Designing an antibody Fv against a Bacteroidota HTH luxR-type domain-containing protein

Target sequence: MIEQNFVQDKDWDDFRQIFEQVHQDFFQRLQRNSQDLTPSDLRLASLIRLNIPSKDIAVVLGISPDSLRIARYRLRKKLGMTQGDSLSHFIGSL

Starting antibody, with VH and VL each numbered sequentially: VH: QVQLKESGPGLVAPSQSLSITCTVSGFSLTEGDDHWVRQPPGKGLEWLGVIYYNGRTGYNSALMSRVSISKDNSKSQVFLKMKSLQTDDTAMYYCARIEDDPKNPDTLGFYWGQGTSVTVSS VL: QAVVTQESALTTSPGETVTLTCRSSTGAVTEDNIVNWVQEKPDHLFTGLIGGTSNRNPGVPARFSGSLIGDKAALTITGAQTEDEAIYFCALNVHLQWVFGGGTKLTVL

Co-folded model of the target and the binder:
């Protein structure tokens, strides 16, 4: 997967269509948890759903490990996650 | 230019409630998350809880039955309330801020107030 | 509950590089964690140094840097100065719980 494919809006739209064929209603179920989710949040959540390791997620998104760390923190608080819940476990259960 | 200033009662009797106000300047309360932390005499720091940019709260699980955090965005004030105080609640109490820069999503600042002393004594 | 461990004390000299570490009892400190660093000087004066594991607050000297090294978080002071003598706390975010380390007393001789 070329790392630039996910930073363009067109590449995201193509990925989203394919992703939703396999993971039907995933984004709908995710968005029930927050009205604050951005397209970047949805991209990140989809990569976590595919069990891609965090190191590779940063490469795919074309961002630094520091930026990914902050993005994951922000996603957790938007989802209203409880103490002890992992982001990977929550997203994997959707 | 971020500044946080705590104002509290100083002395509280046992079994009473504590109210502390944090006044935040330099930015809007909706642009960051506001935390409460305490330090008992001669001990380390203990996180009490947070109120997020959107008004959701989170609490230290060991204290959550006694702690309540709220805010007034229009007054730039964050409030800590604790009930059923005992002598071991004597501490310095701090508000602290994790600020998101909405124009730079890679930035997460960490700012502290000067603290206010609370003594719980009969 | 997670326990966060820091060196209790470190000694350095002006101009030297010193690294303080922050370890979690729950496992490695990774990109899934957020680590903040705060400096305490006498009379309970706290200054936030580092947010988001590596981001210096405005006005914090460039000699302070935050990183992940191995399975720990680290605060590195490159070219320590006498005014850097202080207690340094890390705060680790695990699943939206913030846990502080016990603090490292840094002496600069």
């Amino acid at each position: 997967m070329i790392e630039q494919n996910f930073v363009q809006d067109k590449d995201w739209d193509d990925f989203r269509q394919i992703f939703e064929q396999v993971h039907q209603d995933f984004f709908q179920r995710l968005q029930r948890n927050s009205q604050d989710l951005t397209p970047s949040d949805l991209r990140l959540a989809s990569l976590i759903r595919l069990n891609i390791p965090s190191k590779d997620i940063a490469v795919v998104l074309g961002i630094s490990p520091d930026s990914l760390r902050i993005a994951r923190y922000r996603l957790r608080k938007k989802l209203g996650m409880t103490q002890g819940d992992s982001l990977s476990h929550f997203i994997g259960s959707l | 230019q971020v500044q946080l200033k705590e104002s509290g009662p100083g002395l509280v009797a046992p079994s009473q409630s504590l109210s502390i106000t944090c006044t935040v300047s330099g930015f809007s309360l909706t642009e960051g998350d506001d935390h409460w932390v305490r330090q008992p005499p001669g001990k380390g720091l203990e996180w009490l809880g947070v109120i997020y940019y959107n008004g959701r709260t989170g609490y230290n699980s060991a204290l959550m039955s006694r702690v309540s955090i709220s805010k007034d965005n229009s007054k730039s004030q964050v409030f800590l309330k604790m009930k059923s105080l005992q002598t071991d609640d004597t501490a310095m109490y701090y508000c602290a801020r994790i600020e998101d820069d909405p124009k730079n999503p890679d930035t997460l600042g960490f700012y502290w107030g000067q603290g206010t002393s609370v003594t719980v004594s009969s | 509950q997670a326990v966060v461990t820091q060196e209790s004390a470190l000694t350095t000299s002006p101009g030297e590089t010193v690294t303080l570490t922050c370890r979690s009892s729950t496992g490695a400190v990774t990109e899934d964690n957020i680590v903040n660093w705060v400096q305490e000087k006498p009379d309970h004066l706290f200054t936030g140094l580092i947010g988001g594991t590596s981001n210096r607050n405005p006005g914090v000297p460039a000699r302070f840097s935050g990183s992940l090294i191995g399975d720990k978080a680290a605060l590195t002071i490159t070219g320590a100065q006498t005014e850097d003598e202080a207690i340094y706390f890390c705060a680790l975010n695990v699943h939206l719980q913030w846990v502080f380390g016990g603090g490292t007393k840094l002496t600069v001789l």

All structures and binding effects described here are computed, and none has been measured.

1. Problem: What do VH T107K in CDR-H3 and VL V94D and Q97V in CDR-L3 do to the starting design? Solution: The variant is predicted to bind more tightly and becomes the current lead. VH Lys107 keeps threonine's backbone hydrogen bond to target Arg74. VL Val97 rests against target Gln83 without glutamine's hydrogen bond, and VL 94 has no lasting contact either way. CDR-L1 gains backbone hydrogen bonds to target Arg69 and Arg72, while VL Thr53 and His95 lose some packing. No single mutation can be credited.

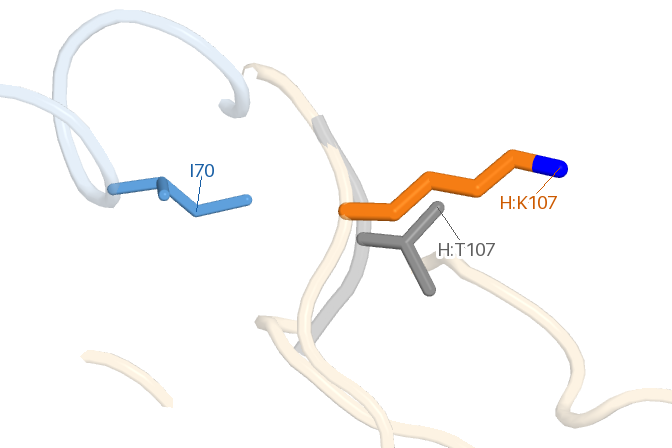
VH T107K near target Ile70, with the old side chain in gray, the new one in orange and the target in blue. These views use one predicted model apiece and draw its polar contacts as dashes; the text follows the consensus of the predictions, so the two can differ.

2. Problem: How does the current lead respond to VH D33N in CDR-H1, VH Y52I in CDR-H2 and VL D32L in CDR-L1? Solution: It is predicted to bind far more weakly, and the mutations are dropped. No reliable complex emerges. In the lead, VH Asp33 forms a salt bridge with target Lys77, VH Tyr52 lies against that lysine, and VL Asp32 pairs with target Arg72 and Arg76. Removing two negative charges from a positively charged helix face is a plausible cause.

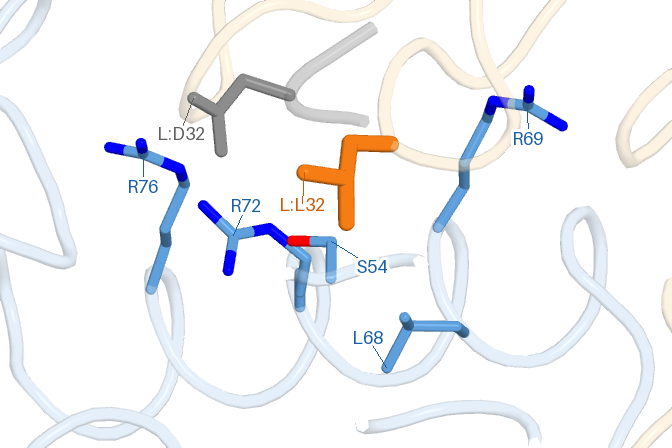
VL D32L, overlaid on the earlier design's pose, with target Arg69, Arg72 and Arg76.

3. Problem: What happens when VH K107T restores the original threonine in CDR-H3? Solution: Predicted binding is essentially unchanged, so the lead keeps lysine. Both residues hydrogen-bond to target Arg74 through their backbone, which needs no particular side chain. This suggests that the gain in trial 1 comes from one or both VL mutations.

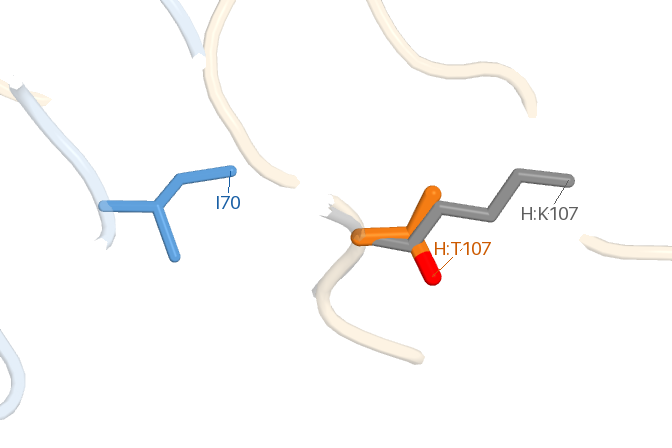
VH K107T beside target Ile70.

4. Problem: What is the effect of VH D33T together with VH D100S and L108K in CDR-H3? Solution: The combination is computed to be highly unfavorable and is discarded. The variant cannot be placed on the target with confidence. It gives up the salt bridges from VH Asp33 to target Lys77 and from VH Asp100 to target Arg74 and Lys77. It also puts a positive charge where VH Leu108 covers target Ile70 and Tyr73. Any of these changes could contribute.

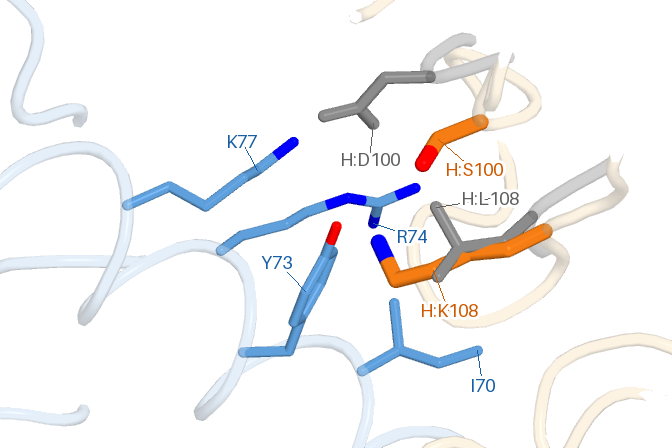
VH L108K and D100S, superimposed on the earlier design's pose, with target Ile70, Tyr73, Arg74 and Lys77.

5. Problem: What follows from VH G109H in CDR-H3? Solution: This mutation is predicted to improve binding and joins the current lead. Neither glycine nor histidine makes sustained contact with the target, and VH Asp106 loses its packing against target Ser67, so the contacts do not explain the gain. Replacing a flexible glycine might steady the loop.

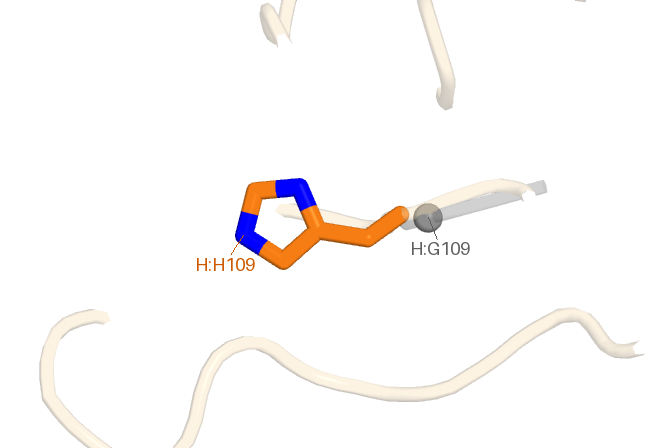
VH G109H, with no target residue close enough to be drawn.

6. Problem: How does VL E31L in CDR-L1 fare? Solution: It is computed to be about neutral and is not adopted. Glutamate lies against target Ser54 and Arg72, whereas leucine touches target Ser54, Leu68 and Arg69. Both make a backbone hydrogen bond to target Arg72. The position apparently trades one set of side-chain contacts for another and does not need its charge.

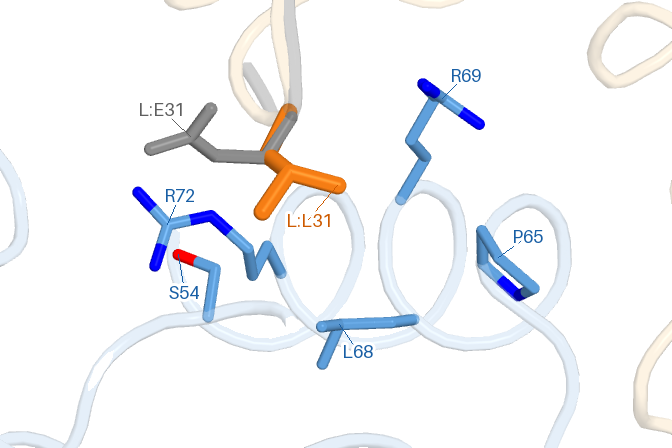
VL E31L among target Ser54, Leu68, Arg69 and Arg72.

7. Problem: What comes of pairing VH Y53I in CDR-H2 with VL L96M in CDR-L3? Solution: The variant is expected to be a much weaker binder, and the lead stands. VH Tyr53 touches and hydrogen-bonds to target Asp36, but isoleucine has no hydroxyl and loses contact. VL Met96 keeps leucine's contacts with target Tyr73 and Arg76 and also reaches Lys77. The lost tyrosine is the more visible cause, though methionine may share the cost.

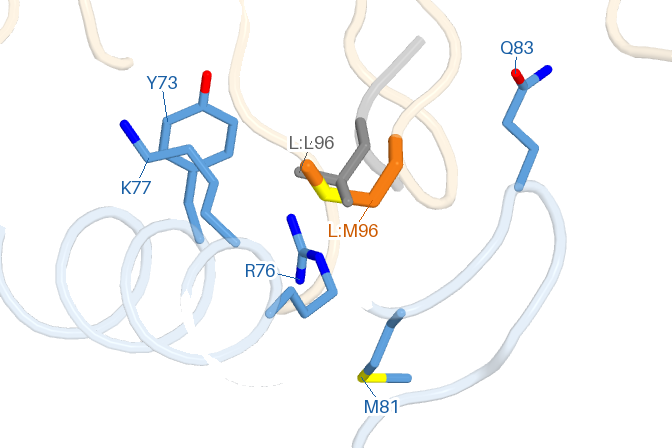
VL L96M with target Tyr73, Arg76 and Lys77.

8. Problem: What about VH Y53R and VL L96S at the same two positions? Solution: These are predicted to impair binding severely and are set aside. The modelled binding mode becomes uncertain. Arginine could in principle pair with target Asp36, but it brings positive charge near target Lys77 and Lys78. Serine is probably too small and polar to replace leucine against target Tyr73 and Arg76. The two effects cannot be separated.

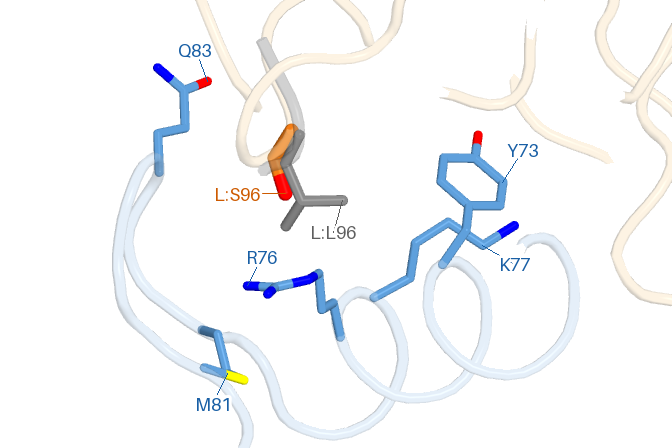
VL L96S, placed on the earlier design's pose, with target Tyr73, Arg76 and Lys77.

9. Problem: What does VH D33Y do on its own? Solution: The variant is predicted to bind far more weakly and is not kept. This one mutation is enough to leave the complex without a dependable model. Tyrosine cannot reproduce aspartate's salt bridge with target Lys77, and its ring may crowd the site. Lost charge would also fit trials 2 and 4, where smaller neutral residues occupy this position.

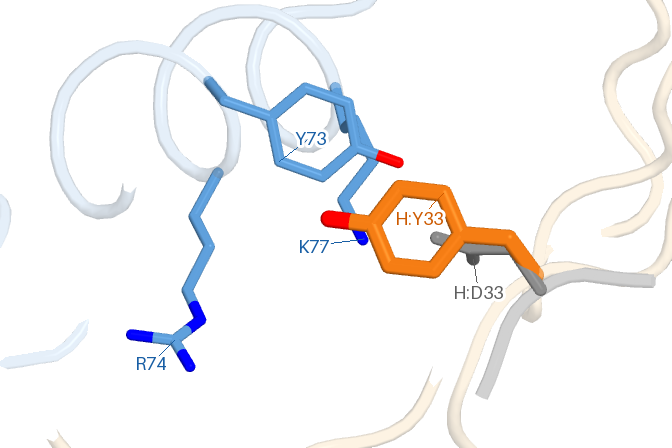
VH D33Y, overlaid on the earlier design's pose, with target Tyr73, Arg74 and Lys77.

10. Problem: How do VH D33S and VL D32Y act together? Solution: The pair is computed to be strongly unfavorable, leaving the lead as it is. Again no trustworthy arrangement is found. Both replacements offer a hydroxyl, but neither has the charge behind the salt bridges from VH Asp33 to target Lys77 and from VL Asp32 to target Arg72 and Arg76. Polarity alone seems insufficient for at least one of these sites.

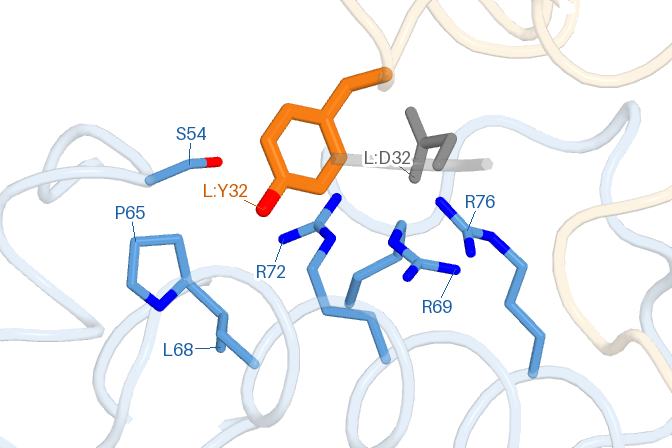
VL D32Y with target Arg69, Arg72 and Arg76.

11. Problem: What results from VH D100E and D106L, both in CDR-H3? Solution: The variant is expected to be a stronger binder and becomes the current lead. VH Glu100 preserves the salt bridge with target Arg74, and its longer side chain also lies against that arginine. VH Asp106 only grazes the target, whereas leucine settles against target Ile63, Ser67, Ile70 and Ala71, a largely nonpolar patch. These gains appear to outweigh the lost backbone hydrogen bond from VH Pro105 to target Arg74, although neither mutation is tested alone.

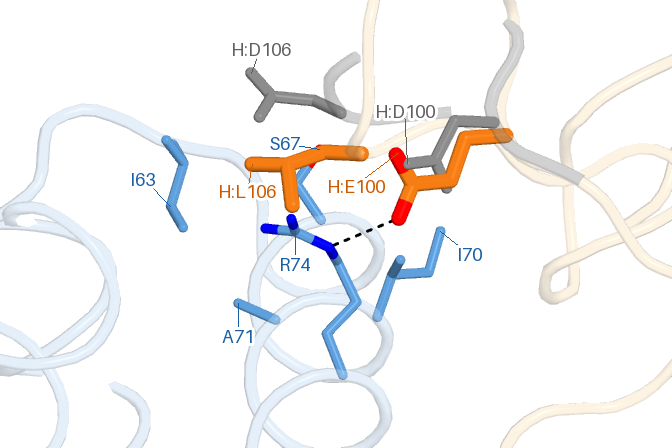
VH D106L and D100E with target Ile63, Ser67, Ile70, Ala71 and Arg74.

12. Problem: What is the effect of VL S54T in CDR-L2? Solution: Binding is predicted to stay about the same, and serine is retained. Serine hydrogen-bonds to target Asp66, while threonine, with its extra methyl group, simply leans against it. VL Glu31 also loses its backbone hydrogen bond to target Arg72. Neither bond appears essential here.

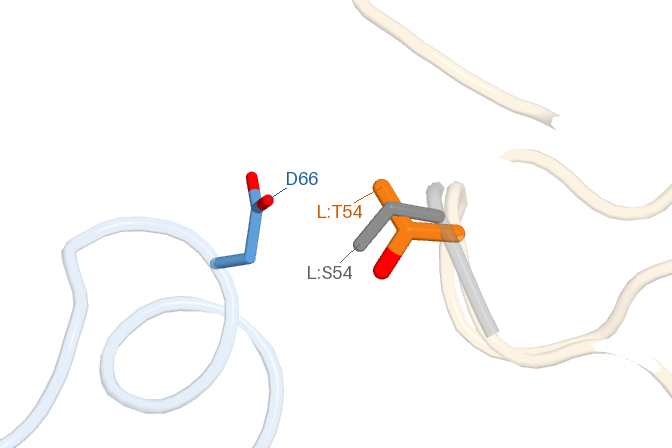
VL S54T next to target Asp66.

13. Problem: How does the lead take VH D33Y and Y52K along with VL N33F in CDR-L1? Solution: The set is predicted to impair binding greatly and is rejected. It yields no convincing complex. Target Lys77 loses its salt bridge with VH Asp33, and a like-charged lysine replaces its neighbor VH Tyr52. VL Asn33 only brushes target Arg69 in the lead. Since VH D33Y is so damaging alone in trial 9, little can be learned about the other two.

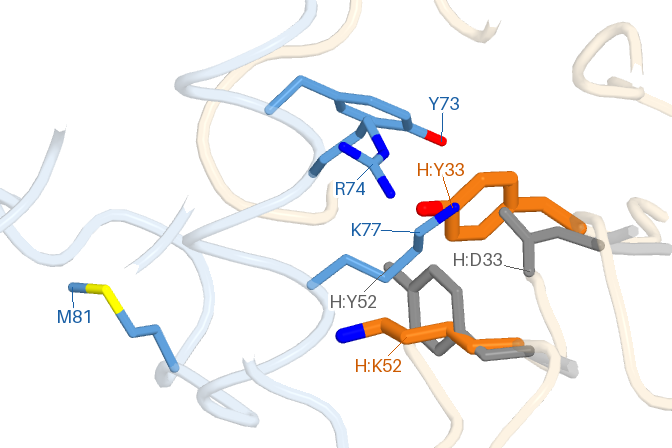
VH D33Y and Y52K, superimposed on the earlier design's pose, with target Tyr73, Arg74 and Lys77.

14. Problem: What does VL N93A in CDR-L3 change? Solution: The variant is predicted to bind more weakly, so asparagine stays. VL Asn93 sits against target Tyr73, which the shorter alanine no longer reaches. CDR-L1 also loses its backbone hydrogen bonds to target Arg69 and Arg72. A new salt bridge from VL Glu31 to target Arg72 and a hydrogen bond from VH Arg56 to the target Lys77 backbone evidently do not compensate. Asparagine may help position the neighboring loop.

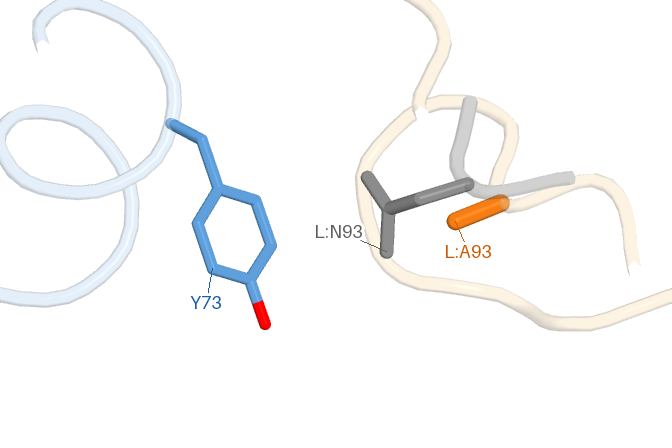
VL N93A beside target Tyr73.

15. Problem: What happens when VH Y52S accompanies VL D32Y? Solution: This pairing is computed to be unfavorable and is not carried forward. VH Ser52 loses tyrosine's contact with target Lys77. VL Tyr32 touches target Arg76 but gives up the salt bridges to it and to Arg72, which pairs with VL Glu31 instead. VH Arg56 and Tyr59 also lose hydrogen bonds. The setback is milder than in trial 10, perhaps because VH Asp33 remains, though the lead has also changed.

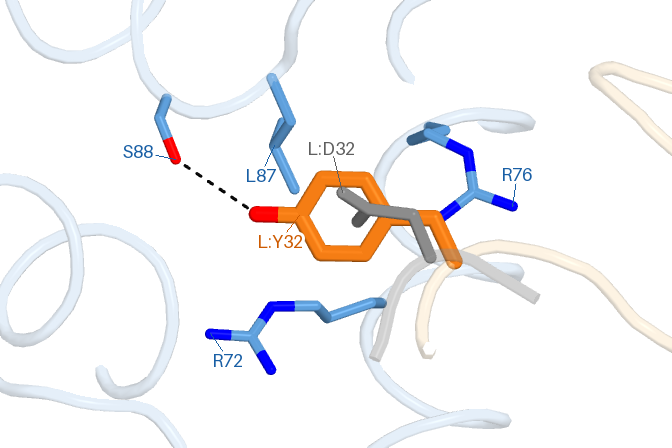
VL D32Y with target Arg72 and Arg76.

16. Problem: How does VH Y53D fare alone? Solution: The variant is expected to be a weaker binder, and the lead keeps tyrosine. VH Tyr53 hydrogen-bonds to target Asp36 and lies against both Asp36 and Lys77. Aspartate holds neither contact and may be repelled by Asp36. VH Arg56 also loses its hydrogen bond to the target Asn33 backbone. Together with trials 7 and 8, this suggests that the site suits a long aromatic side chain ending in a hydrogen-bond donor.

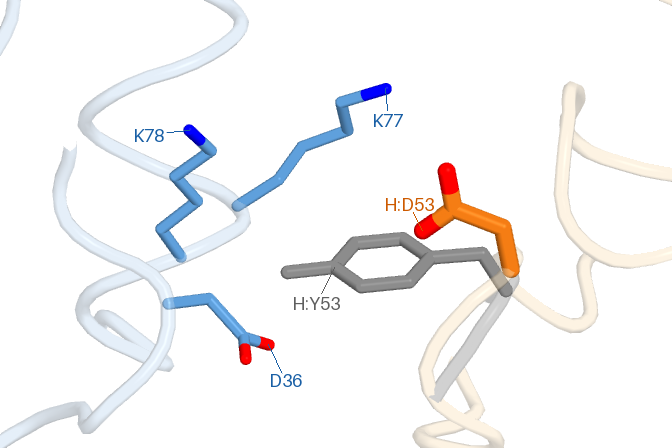
VH Y53D with target Asp36, Lys77 and Lys78.

17. Problem: What follows from VL N55D in CDR-L2? Solution: It is predicted to make little difference and is left out. Asparagine and aspartate both just skim target Ile70. The added charge finds no partner, which probably explains why it brings no benefit despite the target's many basic residues.

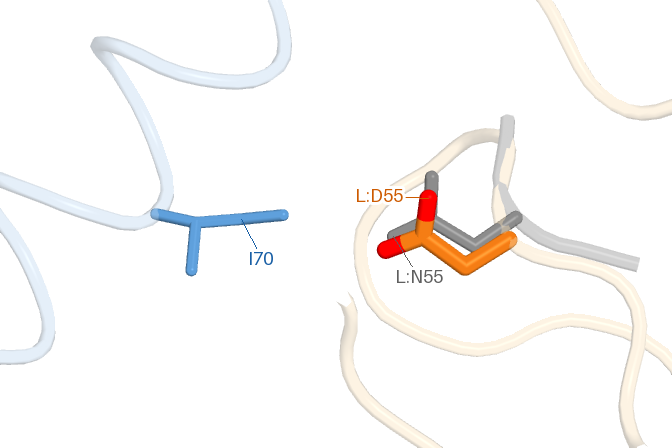
VL N55D near target Ile70.

18. Problem: What is the combined effect of VH L106D, VL D32E and VL V97Q? Solution: The variant is predicted to bind much more weakly, and the lead is unchanged. VH Asp106 hydrogen-bonds to target Ser67 but abandons Ile63, Ile70 and Ala71. VL Glu32 keeps the salt bridge to target Arg72 and loses the one to Arg76. VL Gln97 regains its hydrogen bond to target Gln83, and VH Pro105 its bond to target Arg74, while VL Thr30, Glu31 and His95 lose hydrogen bonds. The restored polar contacts seem a poor exchange, though no mutation is isolated.

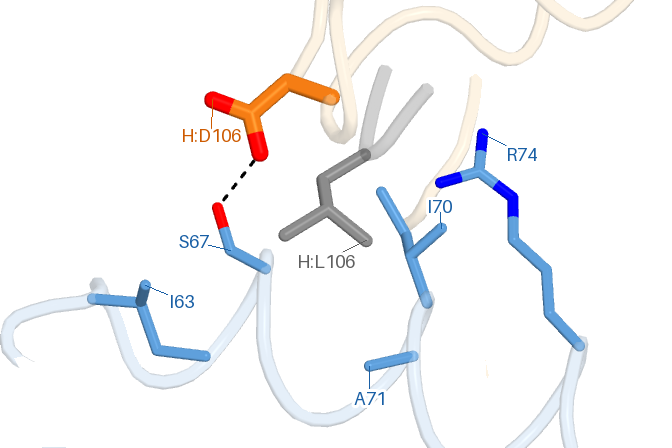
VH L106D with target Ile63, Ser67, Ile70 and Ala71.

The best design overall comes from trial 11 and carries VH D100E, D106L, T107K and G109H with VL V94D and Q97V. It is predicted to bind far more tightly than the starting antibody, with a confidently modelled interface.

Final sequence: VH: QVQLKESGPGLVAPSQSLSITCTVSGFSLTEGDDHWVRQPPGKGLEWLGVIYYNGRTGYNSALMSRVSISKDNSKSQVFLKMKSLQTDDTAMYYCARIEEDPKNPLKLHFYWGQGTSVTVSS VL: QAVVTQESALTTSPGETVTLTCRSSTGAVTEDNIVNWVQEKPDHLFTGLIGGTSNRNPGVPARFSGSLIGDKAALTITGAQTEDEAIYFCALNDHLVWVFGGGTKLTVL

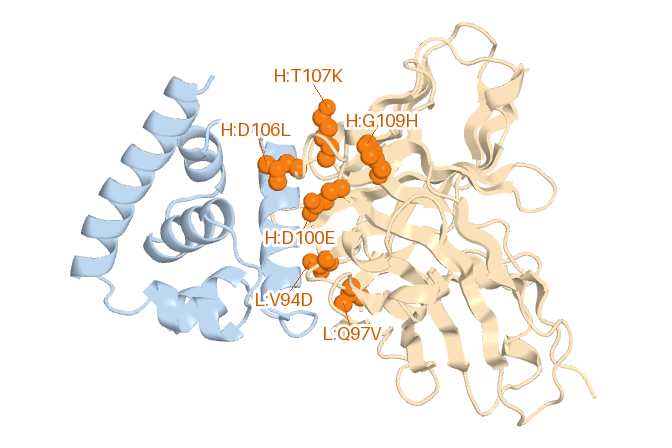
The whole final complex, with the target in pale blue, the antibody in pale orange and the side chains that differ from the start as orange spheres.

The predictions favor a binder that meets the target's basic helix with well-placed acids: VH Asp33 at target Lys77, VH Glu100 at target Arg74, and VL Asp32 between target Arg72 and Arg76. The evidence is clearest for VH Asp33, since the other two change only in combinations.

They also favor nonpolar cover alongside these charges, with VH Leu106 over target Ile63, Ile70 and Ala71, and VH Leu108 and VL Leu96 around target Tyr73. VL Asn93 is preferred to alanine beside that same ring. In CDR-H2, VH Tyr52 supports target Lys77 and VH Tyr53 reaches target Asp36. Histidine is favored over glycine at VH 109 without a direct contact, while VH 107 and VL 31, 54 and 55 tolerate the replacements tried.

The changes to avoid, by these predictions, are neutralizing the paired acids, replacing the CDR-H2 tyrosines, shrinking the side chains around target Tyr73, and putting charge on the target's nonpolar patch.